The target is a bacterial protein of the RidA family, and the binder is a 120-residue nanobody. The site is a helical stretch of the target, rich in charged side chains, together with the loops beside it.

Target sequence: MAAPESAAAGQAPAEPAPAPPFRRFVRAGDFVFVSGQASVDEAGRLVPGTFEEQLRLSMENVRRVLAQAGLDLDHVVRTGCYVHDPADALEFNRLYREYFQAPLPARTTLTGCLTDDVRFEIDVVAYAGGEG

Starting nanobody: QWQLVESGGGLVQAGGSLRLSCTASGFTISNNRLGWYRQTAGNEREWVAYILVTGYTLYADSVKGRFTISRDNAKNTVYLQMNSLKPEDTAVYYCTALDNLSRSSIEDYWGQGTPVTVSS

Residues are numbered sequentially along each chain, not by an antibody scheme. The target's helix presents E52, E53, R56, L57, E60, N61, R63, R64, A67 and Q68, while its loops supply residues including R24, E42, V47 and G70. Every structure and binding outcome here is computed, not measured. Each candidate makes one change to the running best, which at first is the starting nanobody.

The D99Y variant is predicted to bind the target far worse. In the starting design, this CDR3 aspartate only grazes the target's R64, yet with tyrosine in its place the nanobody has no reliable modelled position on the target. So faint a contact does not explain the loss, though the aspartate may help shape the loop or offer a useful negative charge near the arginine.

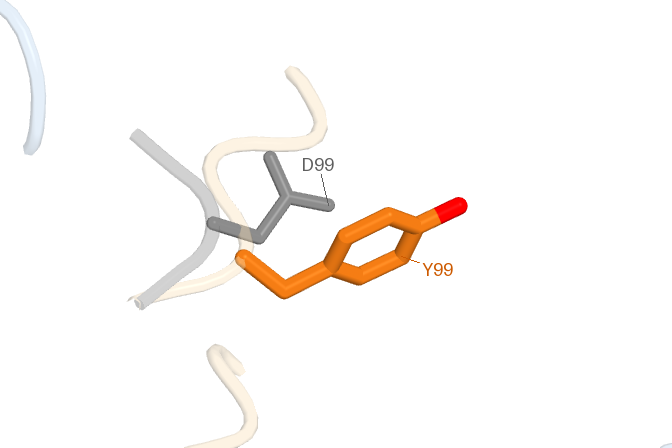
D99Y, with the old side chain in gray and the new one in orange; target residues, blue in the close-ups, are too distant to appear here. Throughout, dashed lines are the polar contacts of just the one model drawn; the text follows the consensus of the predictions, so the two can differ.

With Y50L, the modelled association with the target deteriorates sharply. The CDR2 tyrosine hydrogen-bonds to the target's E42 and rests against its L57, whereas the leucine variant finds no convincing way to dock. Leucine is still hydrophobic, but it probably lacks the reach and the polar tip needed to span helix and loop.

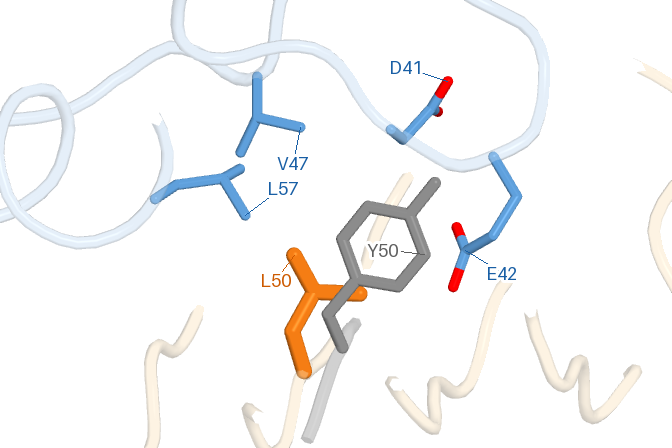
Y50L beside the target's D41, E42, V47 and L57.

For I106S, predicted binding goes up. The CDR3 isoleucine lies against the target's R64 and Q68, and serine trades that packing for a hydrogen bond to R64. Elsewhere in the loop, the binder's R103 comes to rest on the target's G70. A small polar residue seems to suit these polar neighbours and may let the loop settle differently. I106S joins the running best.

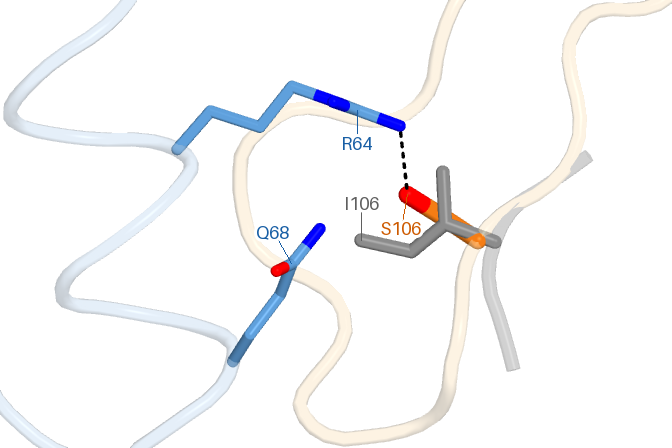
I106S with the target's R64 and Q68.

As far as computed binding goes, Y56R is strongly detrimental. The CDR2 tyrosine lies across the target's E52, E53 and R56, and its replacement leaves no dependable model of the complex. Two nearby glutamates might look inviting for an arginine, but the target's own R56 carries a like charge, and the patch may simply prefer a flat ring.

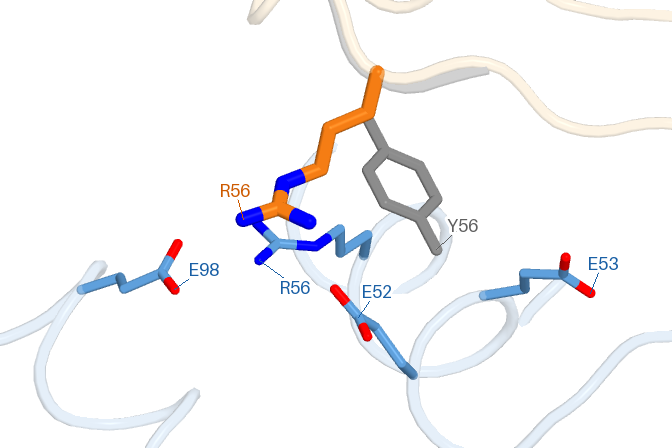
Y56R laid onto the earlier design's pose, with the target's E52, E53, R56 and E98.

What L101S produces is essentially unaltered predicted binding. This CDR3 leucine only brushes the target's R63 and A67, and serine makes no consistent contact at all. There is apparently little to lose here, and the running best keeps its leucine.

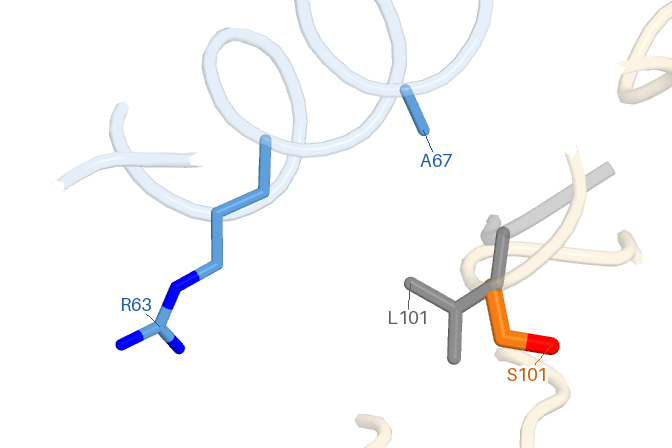
L101S near the target's R63 and A67.

Grafting N100Y onto the running best leaves its expected grip on the target about the same. The CDR3 asparagine hydrogen-bonds to the target's E60 and sits against E60 and R64, while tyrosine leans on the target's R63 and A67 instead. The binder also loses the R103 contact and S106 hydrogen bond that came with I106S. New packing may roughly offset these losses, and the change is not kept.

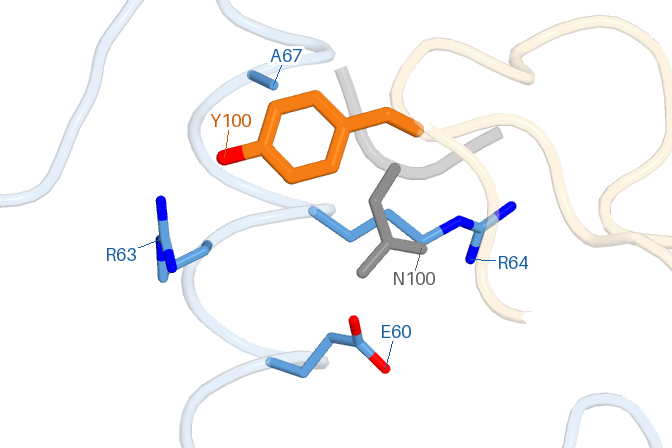
N100Y among the target's E60, R63, R64 and A67.

The D108P variant is predicted to bind the target far better. The aspartate, late in CDR3, presses against the target's E42, putting two negative charges side by side. Proline keeps the packing without the charge, so relief from repulsion is the likeliest explanation, although its rigid ring may also steady the loop. The running best now carries I106S/D108P.

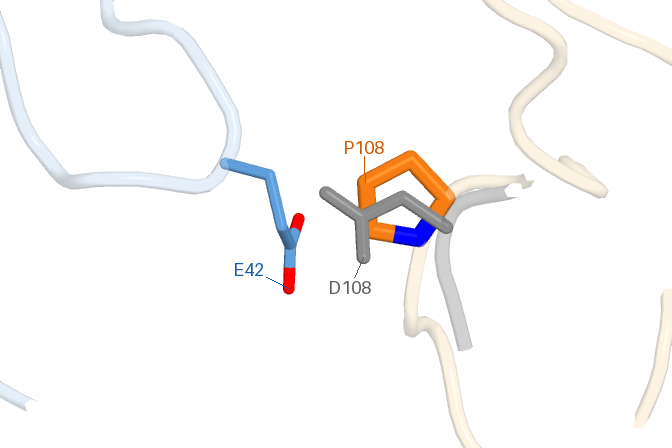
D108P next to the target's E42.

With L101S on this new background, the modelled association improves. Leucine and serine alike just skim the target's A67, but the binder's S105 gains a hydrogen bond to the target's R24. The benefit therefore looks indirect, perhaps a loop arrangement that becomes available once P108 is present, which would fit the neutral result earlier. The running best becomes L101S/I106S/D108P.

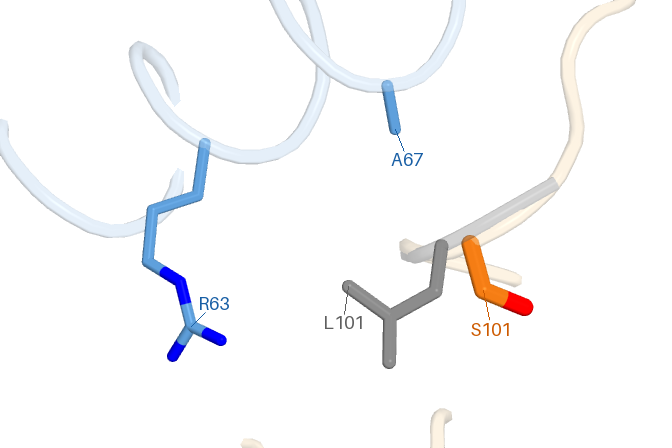
L101S shown with the target's R63 and A67.

For S102T, predicted binding goes down. Both side chains make only glancing contact with the target's A67 and Q68, but the bond from the binder's S105 to the target's R24 disappears. Even an extra methyl group may be enough to disturb this part of CDR3.

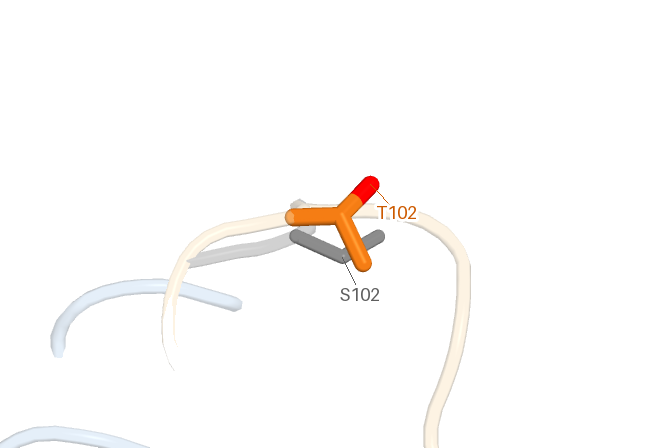
S102T, with no target residue near enough to be drawn.

In terms of expected binding, N100K is highly detrimental. Asparagine's hydrogen bond to the target's E60 and its close packing give way to a lysine that scarcely reaches the target's R64 and A67. The nanobody shifts, and its S105 lets go of the target's R24. Lysine could in principle pair with E60, but it may be too long for the spot and unwelcome beside the target's arginines.

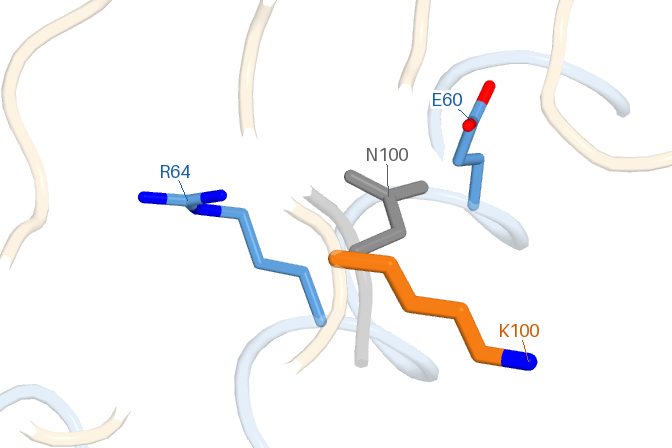
N100K with the target's E60 and R64.

What T54Y produces is much weaker predicted binding. The CDR2 threonine hardly meets the target's E60 and R63, and tyrosine does gain real packing against R63. However, the binder's R33 loses its salt bridge to the target's E42, its L98 comes away from that same glutamate, and its N100 loses the hydrogen bond to the target's E60. Making room for the ring seems to cost more than the new contact is worth.

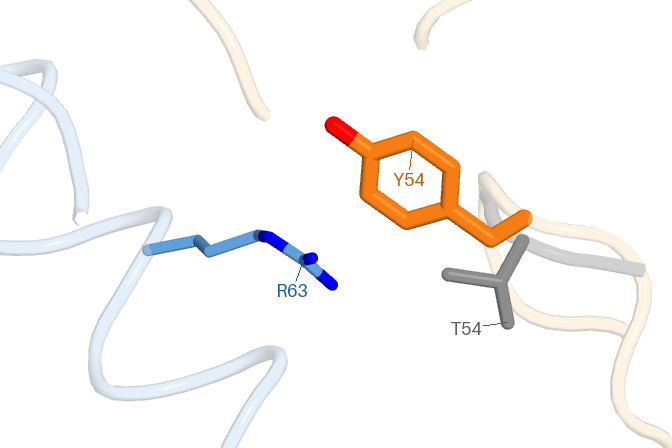
T54Y beside the target's R63.

Grafting R33L onto the running best greatly loosens its modelled grip. This CDR1 arginine forms salt bridges with the target's E42 and E60, hydrogen-bonds to its N61, and lies against its L57 and E60. With leucine, no trustworthy docking emerges. A short, uncharged side chain cannot replace those polar links, which probably anchor the centre of the interface.

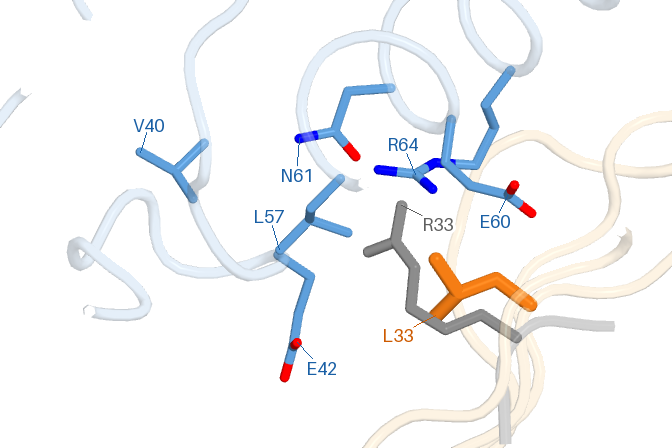
R33L among the target's V40, E42, L57, E60, N61 and R64.

The L58V variant is expected to bind the target far worse. Both residues at this CDR2 position sit against the target's E53, and the visible loss is elsewhere, in the bond between the binder's S105 and the target's R24. The contacts do not fully explain so large a drop. Valine is shorter and branches nearer the backbone, so it may seat the nanobody less well.

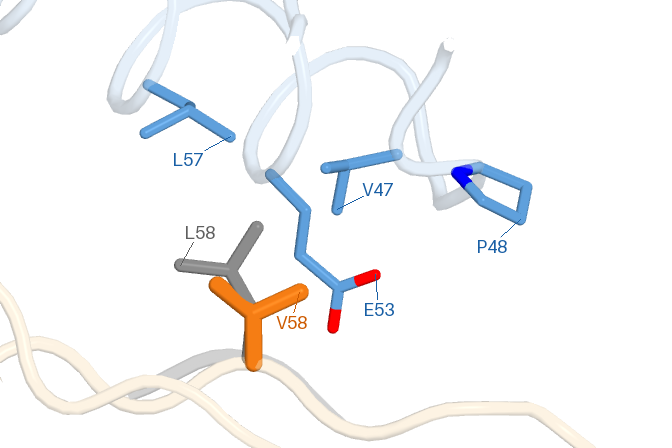
L58V with the target's V47, P48, E53 and L57.

With S102F, the computed association deteriorates. Serine lightly touches the target's A67 and Q68, and phenylalanine adds only a brush with its G70, while the binder's S105 again loses the target's R24. As with threonine, added bulk seems to unsettle the loop without earning useful packing.

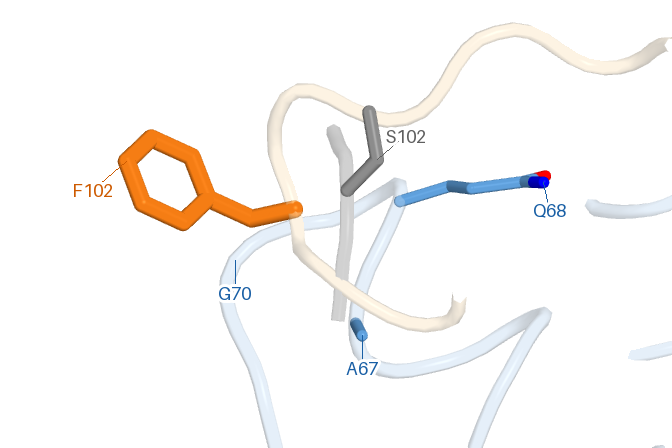
S102F near the target's A67, Q68 and G70.

For L58G, predicted binding falls steeply. Glycine removes the side chain that rests on the target's E53, and the nanobody can no longer be placed with confidence. Together with the valine result, this suggests that the position needs leucine's length and shape.

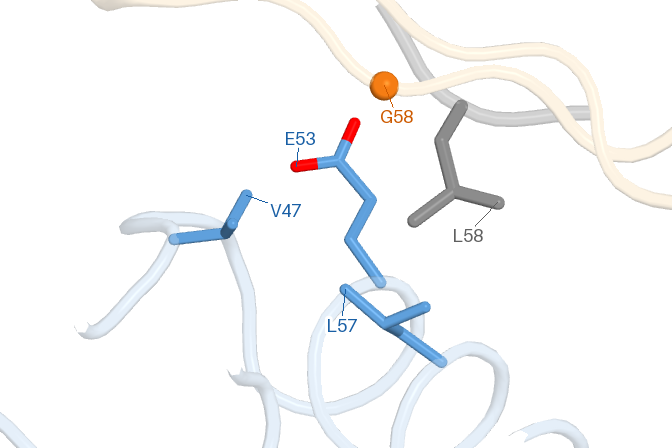
L58G beside the target's V47, E53 and L57.

As far as modelled binding goes, N100Y on the current running best is severely detrimental. Asparagine's hold on the target's E60 is lost, and tyrosine packs only against its R64. The nanobody moves, breaking the hydrogen bonds from its S105 to the target's R24 and from its S106 to the target's R64, the latter a backbone bond. This change is neutral before D108P and L101S are added, so the revised loop may have less freedom to accommodate a ring, or more to lose by doing so.

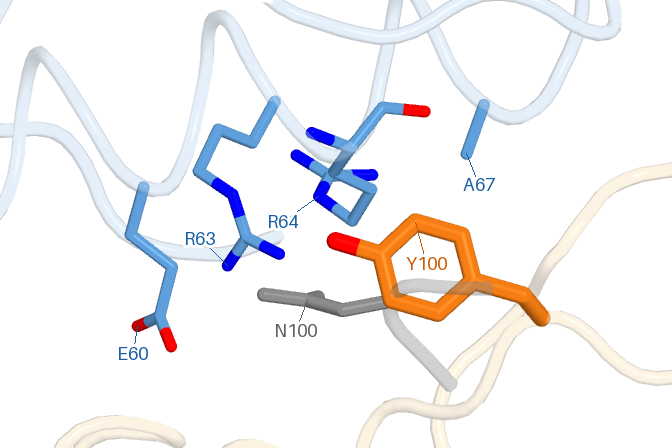
N100Y, with the old binder laid onto the new pose, among the target's E60, R63, R64 and A67.

The best design overall is L101S/I106S/D108P. It is predicted to bind far better than the starting nanobody, and its interface is modelled with confidence.

Final sequence: QWQLVESGGGLVQAGGSLRLSCTASGFTISNNRLGWYRQTAGNEREWVAYILVTGYTLYADSVKGRFTISRDNAKNTVYLQMNSLKPEDTAVYYCTALDNSSRSSSEPYWGQGTPVTVSS

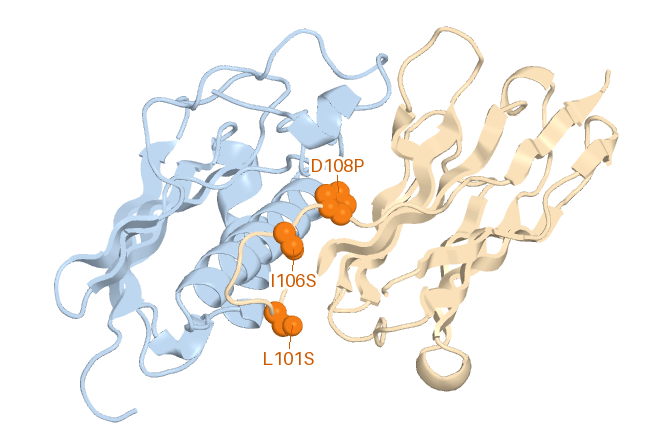
The whole final complex, with the target in pale blue, the binder in pale orange and the L101S/I106S/D108P side chains as orange spheres.

Against this target, the predictions favor a polar centre with well-fitted packing beside it. The binder's R33 supplies a long, positive side chain between the target's E42 and E60, and its N100 adds a compact hydrogen-bonding partner for E60. In CDR2, they favor tyrosine at 50 against the target's L57, tyrosine at 56 across its E52, E53 and R56, and a full-length leucine at 58 on its E53. The binder's W47, L52, V53, K64 and L98 also contact the target, though no candidate tests them.

In CDR3, the predictions favor keeping aspartate at 99, small polar serines at 101, 102 and 106, and an uncharged proline at 108. They argue against a negative charge beside the target's E42, against extra bulk at binder positions 54, 99, 100 and 102, and against swapping a well-fitted residue for a positive one merely because a target glutamate lies nearby.